Designing an antibody against chicken cadherin-13

The target is a cadherin domain of chicken cadherin-13: KEGPYVGHVMEGSPTGTTVMRMTAFDADDPSTDNALLRYNILKQTPTKPSPNMFYIDPEKGDIVTVVSPVLLDRETMETPKYELVIEAKDMGGHDVGLTGTATATILIDDKNDHPPEF

The starting antibody Fv, with VH and VL each numbered sequentially: VH: QVQLQQSGPELVRPGVSVKISCKGSGYTFTEYLMHWVKQSHAESLEWIGVIDPEDGKTNYNQKFKDKATMTVDISSSTAYLELARLTSEDSAIYYCAREFDGFGLLAYWGQGTLVTVSS VL: DIVMTQTPKFLLVSAGDKVTITCKASQSIIALLTWYQQKPGQSPKLLIYYAKNRHTGVPDRFTGSGYGTDFTFTISTVQAEDLAVYFCQQLFGDPLTFGGGTKVEIK

Folding the sequences together gives this model.
């Protein structure tokens, strides 16, 4: 199953910046309540400067940055993006995990186009 | 095995500077961020900042921006913390610490460097 | 700065007791919280990361839970070697900040 999960974050963004929200569903069971799903990041590519640049809220699916702003930098990247393999499990009253995975692509936007004003 | 070996204790007078070293071994030095932490007493830990040894980029806790300078020497796999214009408030144990998996997850610590500032 | 309020400051317990330590963040940090143990004369040791995940080699008696602003660290059956100061640290905001520590002593 392929979804167009693409998010953006400005290089140099503060730690804790929300990038995007994952919304997984089970296409074979349209009655699945998305609020009963739990999210986890299985893999990040590339692994520099830190193998976990992001964290996903297990209940809401919000992906947030967890690195210092200076480390969220396009300059050292061949392609300014990260790919995250995201797992979603059914944690409701069913007790049986419904495991699905998807890839989220996070593009690191260039600060020079619109530098922030303080 | 990952080891962080820090330089020995410093006893100095107010107003001078000190430079603490932290030599990393057992891993590829440039592949992991290095953090510095101050411990003023048994129940007071403060994050000083982080340096990426690959390119020398730093992010400082603003409290330490005018006090601390973090640098690295890749050829010797050594990180440095320089503390300027020391006062008695700077007396503390200073640790280097390396991440194991993600940002700020400090699993590997140096043994600490005691800095004592006395008049 | 995100303030981490850690309670209690001190616990005197008997071996076998359950120890509960809390950290309260001044704003939501979702689950971006670590717990460290520092035994006398030693460097801090990472026990729990992302609120609930035990680091490699950490015994099962150490657990963490919480989300948002309220976090709990528990030693289910405290042992003599657990005498230490325990710290939480938040990983959500810049700068990273620690709680004020909890000293645990065993009678």
């Amino acid at each position: 199953k392929e979804g167009p999960y693409v998010g953006h974050v400005m290089e140099g963004s503060p730690t804790g910046t929300t990038v995007m929200r994952m919304t997984a569903f089970d296409a074979d069971d349209p009655s699945t309540d998305n609020a009963l799903l739990r999210y986890n990041i299985l893999k990040q590519t590339p692994t520099k400067p830190s193998p976990n640049m992001f964290y996903i809220d297990p209940e809401k699916g919000d992906i947030v940055t967890v690195v210092s702003p200076v480390l969220l930098d396009r300059e050292t990247m061949e392609t300014p993006k990260y790919e995250l393999v995201i797992e979603a499990k059914d944690m409701g009253g069913h007790d049986v995990g419904l495991t699905g995975t998807a890839t989220a692509t996070i593009l690191i936007d260039d600060k020079n186009d619109h530098p922030p004003e303080f | 095995q990952v080891q962080l070996q820090q330089s020995g204790p410093e006893l100095v007078r107010p107003g001078v500077s000190v430079k603490i070293s932290c030599k990393g071994s057992g891993y590829t030095f440039t592949e992991y961020l290095m953090h510095w932490v101050k411990q003023s007493h048994a129940e007071s830990l403060e994050w000083i900042g982080v340096i990426d040894p690959e390119d020398g980029k730093t992010n400082y806790n603003q409290k330490f921006k005018d006090k601390a300078t973090m640098t690295v020497d890749i050829s010797s796999s050594t990180a440095y913390l320089e503390l300027a214009r020391l006062t008695s408030e700077d007396s503390a144990i200073y640790y280097c610490a390396r991440e194991f998996d993600g940002f700020g997850l400090l699993a590997y610590w140096g043994q600490g460097t005691l800095v004592t500032v006395s008049s | 700065d995100i303030v981490m309020t850690q309670t209690p400051k001190f616990l005197l317990v008997s071996a076998g007791d359950k120890v509960t330590i809390t950290c309260k963040a001044s704003q939501s940090i979702i689950a971006l919280l670590t717990w460290y143990q520092q035994k006398p004369g030693q460097s801090p040791k990472l026990l729990i990361y992302y609120a609930k995940n035990r680091h490699t080699g950490v015994p099962d008696r150490f657990t963490g839970s919480g989300y948002g602003t309220d976090f709990t660290f528990t030693i289910s059956t405290v042992q003599a070697e657990d005498l230490a100061v325990y710290f939480c640290q938040q990983l959500f905001g810049d700068p990273l900040t620690f709680g004020g520590g909890t000293k645990v002593e065993i009678k």

Every structure and binding effect here comes from computation, not experiment.

Problem. Is the predicted effect of VL Tyr50 to Trp on affinity positive, negative or null?

Solution. Essentially null. This CDR-L2 tyrosine rests against target Tyr55. The larger tryptophan keeps that contact and reaches target Asn52, but to no clear advantage, so the starting sequence remains the working design.

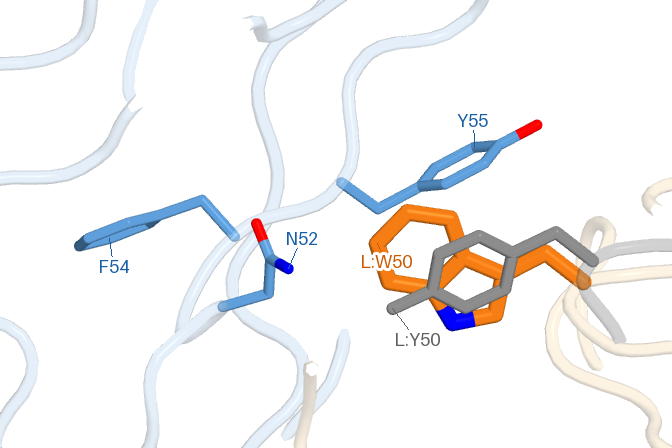
VL Tyr50 to Trp near target Asn52 and Tyr55, with the old side chain gray, the new one orange and target residues blue. Here and below, any dashes link polar atoms that lie close in one sampled model; the text goes by what most predictions agree on, which may be fewer bonds.

Problem. What is the modelled binding consequence of VH Asp52 to Tyr?

Solution. Enhanced binding. In CDR-H2, aspartate only grazes target Pro49 and Leu71. Tyrosine settles against Pro49, as does VH Leu33, although VH Glu54 loses its salt bridge to target Lys48. A ring plausibly suits this nonpolar patch better than a short acid. The mutant becomes the working design.

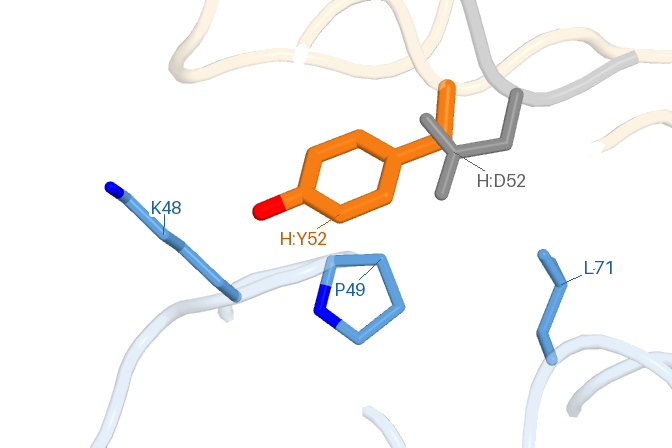
VH Asp52 to Tyr beside target Lys48, Pro49 and Leu71.

Problem. Is VL Ala31 to Asp expected to help or harm binding?

Solution. Neither, really. The CDR-L1 alanine hardly reaches target Tyr55, whereas aspartate hydrogen-bonds to it and contacts target Pro58. However, VH Asn59 loses its hydrogen bond to target Ser68, so gains and losses may cancel. The edit is dropped.

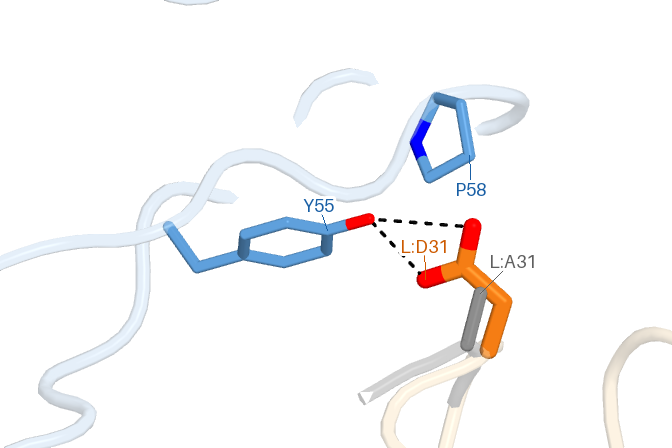
VL Ala31 to Asp with target Tyr55 and Pro58.

Problem. Consider VH Gly102 to Asp. Does it raise, lower or preserve predicted binding?

Solution. It roughly preserves it. This CDR-H3 glycine skims the target loop from Ser50 to Asn52. Aspartate adds a hydrogen bond to Asn52, but the bond from VH Asn59 to target Ser68 again disappears. Glycine stays.

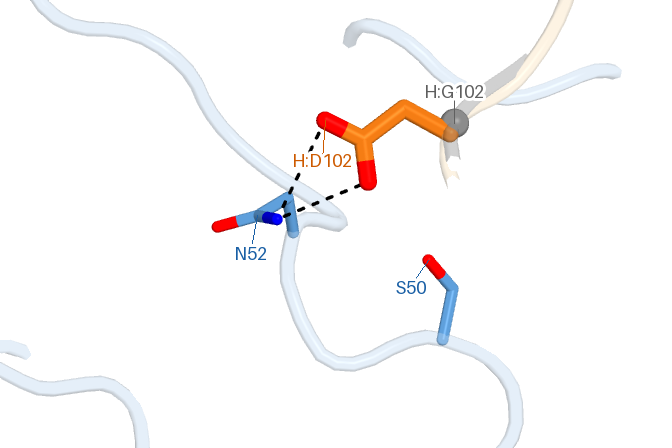
VH Gly102 to Asp near target Ser50 and Asn52, with the old binder laid onto the new pose.

Problem. Does VL Leu32 to Phe have a positive, negative or null effect on computed affinity?

Solution. Strongly negative. The CDR-L1 leucine nestles against target Tyr55 and Val66, and with phenylalanine no reliable binding arrangement emerges. Both are hydrophobic, so the ring's bulk or shape is the likely obstacle. Leucine stays.

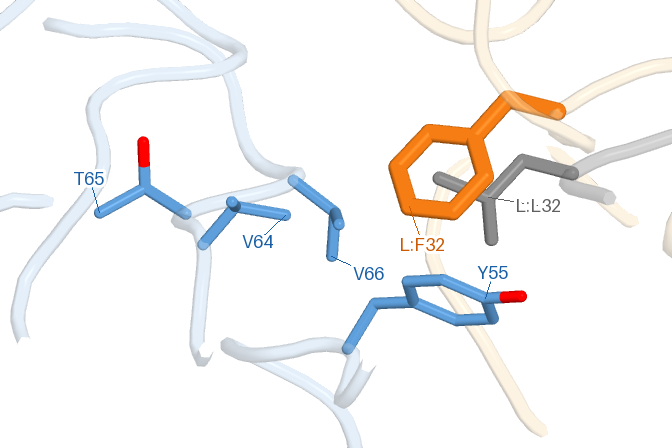
VL Leu32 to Phe beside target Tyr55, Val64 and Val66.

Problem. How would you summarise the predicted consequence of VH Phe103 to Glu?

Solution. Enhanced binding. In CDR-H3, phenylalanine contacts target Val67 and makes a backbone hydrogen bond to target Ser50. Glutamate instead lies against target Asn52 and Val66, while VH Leu33 and Tyr52 shift from target Pro49 to Val70. A flexible, polar side chain may suit Asn52; the shift alone is unconvincing, since it also accompanies the neutral VH Gly102 edit. Glu103 joins the working design.

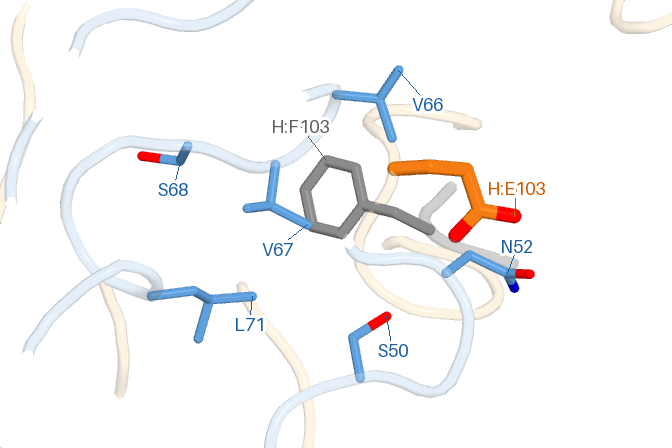
VH Phe103 to Glu among target Ser50, Asn52, Val66 and Val67.

Problem. Plainly, does VH Glu31 to Val help or harm modelled binding?

Solution. It harms it. The CDR-H1 glutamate has no lasting contact with the target, and valine merely brushes target Pro49. These contacts do not explain the loss. Glutamate stays.

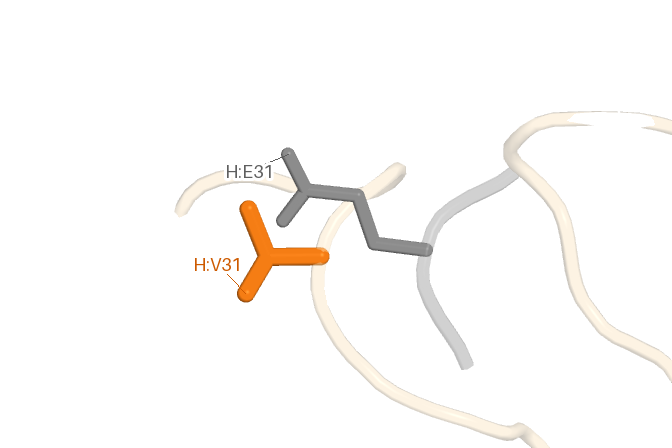
VH Glu31 to Val, with no target residue close enough to draw.

Problem. Consider reverting VH Tyr52 to Asp. Is binding expected to rise, fall or hold?

Solution. It is expected to fall sharply. Tyrosine now leans on target Val70 and Leu71, and aspartate leaves the complex without a dependable model. The starting design accommodates Asp52, so with VH Glu103 present the interface seems to rely more on this nonpolar contact. Tyrosine stays.

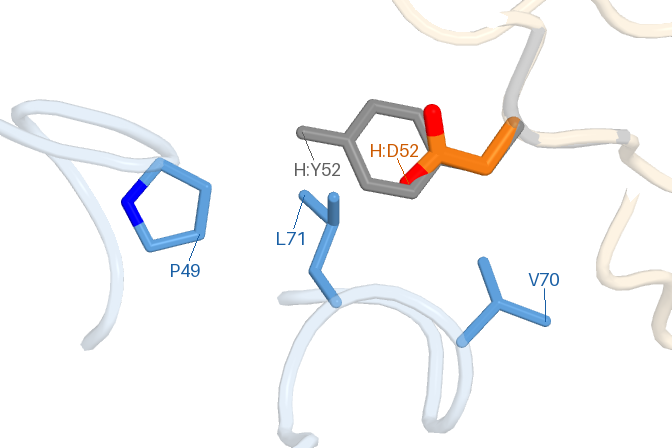
VH Tyr52 to Asp near target Val70 and Leu71, with the mutant laid onto the earlier pose.

Problem. Is the predicted effect of VL Leu32 to Asp positive, negative or null?

Solution. Strongly negative, with no trustworthy placement on the target. Replacing leucine against target Tyr55 and Val66 with a short acid probably sacrifices hydrophobic contact and puts charge in an unwelcoming spot. The edit is discarded.

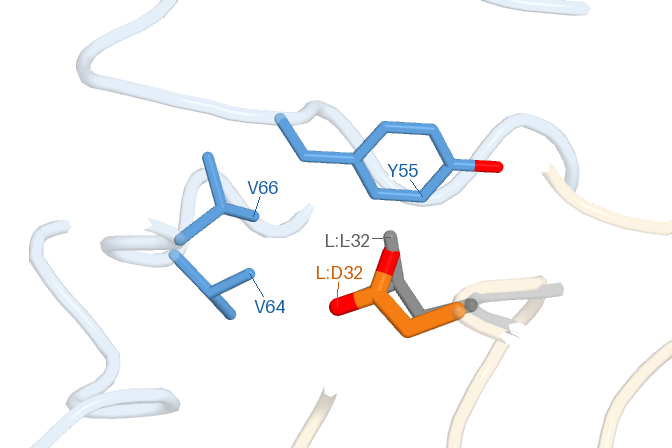
VL Leu32 to Asp near target Tyr55 and Val66, with the mutant laid onto the earlier pose.

Problem. What does VL Leu91 to Trp mean for computed binding?

Solution. Largely unaltered binding. The CDR-L3 leucine scarcely meets target Thr15. Tryptophan reaches target Val66, but VH Glu103 loses its hold on that same residue, apparently an even exchange. Leucine stays.

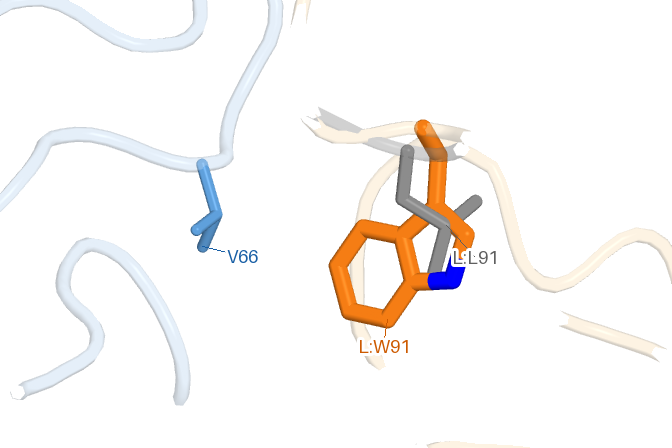
VL Leu91 to Trp beside target Val66.

Problem. Does VH Asp101 to Asn help or harm binding in the prediction?

Solution. Neither, really. Both versions of this CDR-H3 residue contact target Pro51 and make a backbone hydrogen bond to target Ser50. The charge therefore seems dispensable. The working design keeps aspartate.

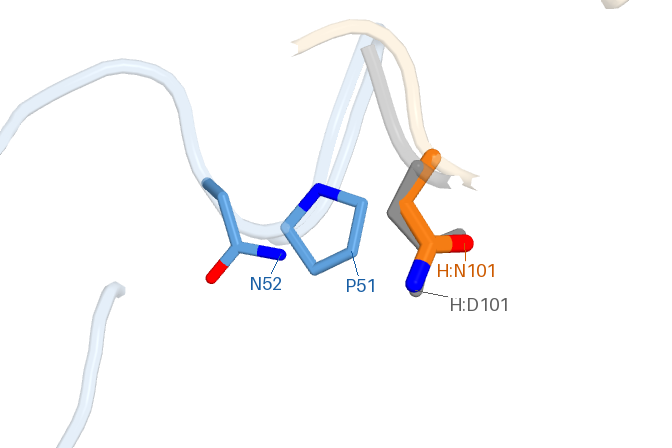
VH Asp101 to Asn near target Pro51 and Asn52.

Problem. Consider VH Tyr52 to Ser. Does it raise, lower or preserve modelled affinity?

Solution. It lowers it greatly. Tyrosine covers target Val70 and Leu71, while serine only grazes Leu71. VH Leu33 and Asn59 lose contacts too, and VH Asp101 loses its bond to target Ser50. Since uncharged serine also does badly, reach seems to matter here. Tyrosine stays.

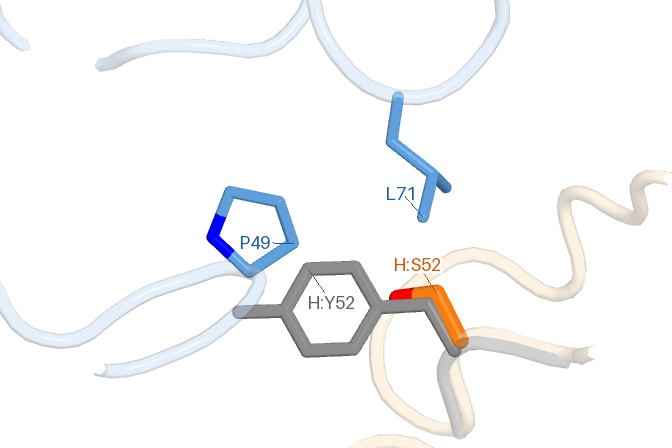
VH Tyr52 to Ser near target Pro49 and Leu71, with the old binder laid onto the new pose.

Problem. Is VL Gly93 to Asp predicted to be positive, negative or null for affinity?

Solution. Strongly negative. In CDR-L3, glycine lightly touches target Thr15, and aspartate adds only a glancing contact with target Pro14. Meanwhile VH Glu103 loses target Asn52 and Val66, and VH Leu33 loses target Val70. Perhaps the loop needs glycine's small size or backbone freedom. Glycine stays.

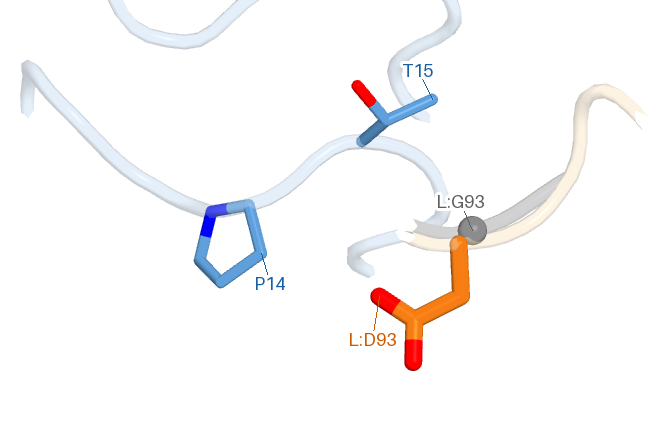
VL Gly93 to Asp beside target Pro14 and Thr15.

Problem. What is the computed consequence of combining VH Asn59 to Ala, VL Leu32 to Glu and VL Leu91 to Phe?

Solution. Greatly reduced binding, with no credible model of the complex. Beforehand, these positions contact target Pro69, contact Tyr55 and Val66, and graze Thr15, respectively. The acid at VL position 32 is a suspect, given the aspartate result, but the edits cannot be separated. None is kept.

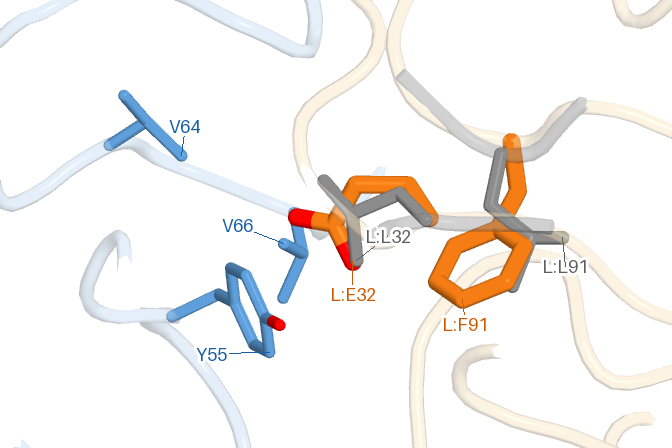
VL Leu32 to Glu and VL Leu91 to Phe near target Tyr55 and Val66, with the mutant laid onto the earlier pose.

Problem. Together, do VH Tyr52 to Arg, VH Asp55 to Asn and VL Leu32 to Ile help or harm predicted binding?

Solution. They help. Arginine keeps tyrosine's contacts with target Val70 and Leu71 and adds hydrogen bonds to the Val70 backbone and target Thr76. Asparagine, also in CDR-H2, removes a negative charge close to target Asp73. Isoleucine retains target Tyr55, though it and VH Glu103 both lose target Val66. Better reach and less repulsion may outweigh the lost contacts, but no edit can be credited alone. All are kept.

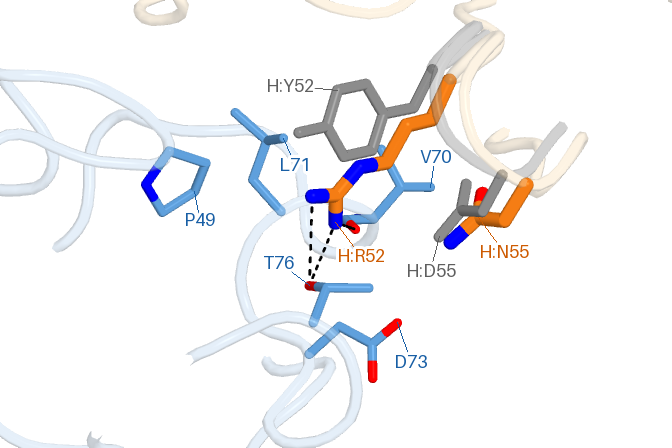
VH Tyr52 to Arg and VH Asp55 to Asn near target Val70, Leu71, Asp73 and Thr76.

This mutant is the best overall, with a confidently modelled interface and far better predicted binding than the start. It carries VH Arg52, Asn55 and Glu103, and VL Ile32: VH: QVQLQQSGPELVRPGVSVKISCKGSGYTFTEYLMHWVKQSHAESLEWIGVIRPENGKTNYNQKFKDKATMTVDISSSTAYLELARLTSEDSAIYYCAREFDGEGLLAYWGQGTLVTVSS VL: DIVMTQTPKFLLVSAGDKVTITCKASQSIIAILTWYQQKPGQSPKLLIYYAKNRHTGVPDRFTGSGYGTDFTFTISTVQAEDLAVYFCQQLFGDPLTFGGGTKVEIK

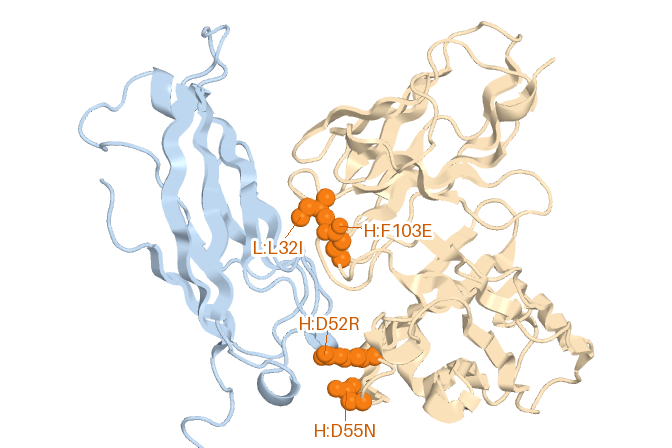
The final complex, with the target pale blue, the binder pale orange and side chains that differ from the start as orange spheres.

What does this target want? At its short helix around Val70 and Leu71, the predictions favor a far-reaching side chain at VH position 52, tyrosine or, in the final combination, arginine. VH Leu33 supports that patch. Near target Asp73, VH Lys57 supplies a salt bridge, and a neutral VH position 55 may help. Along the target's Ser50 to Asn52 loop, glutamate is favored over phenylalanine at VH position 103, while VH position 101 accepts aspartate or asparagine.

Around target Tyr55, the predictions favor leucine or isoleucine at VL position 32 and accept tyrosine or tryptophan at VL position 50. Framework VL Tyr67 hydrogen-bonds to target Asp57, while VL Phe92 and Asp94 hold target Gly16 and Thr15. The models discourage short side chains at VH position 52, phenylalanine or acids at VL position 32, aspartate in place of VL Gly93, and valine in place of VH Glu31.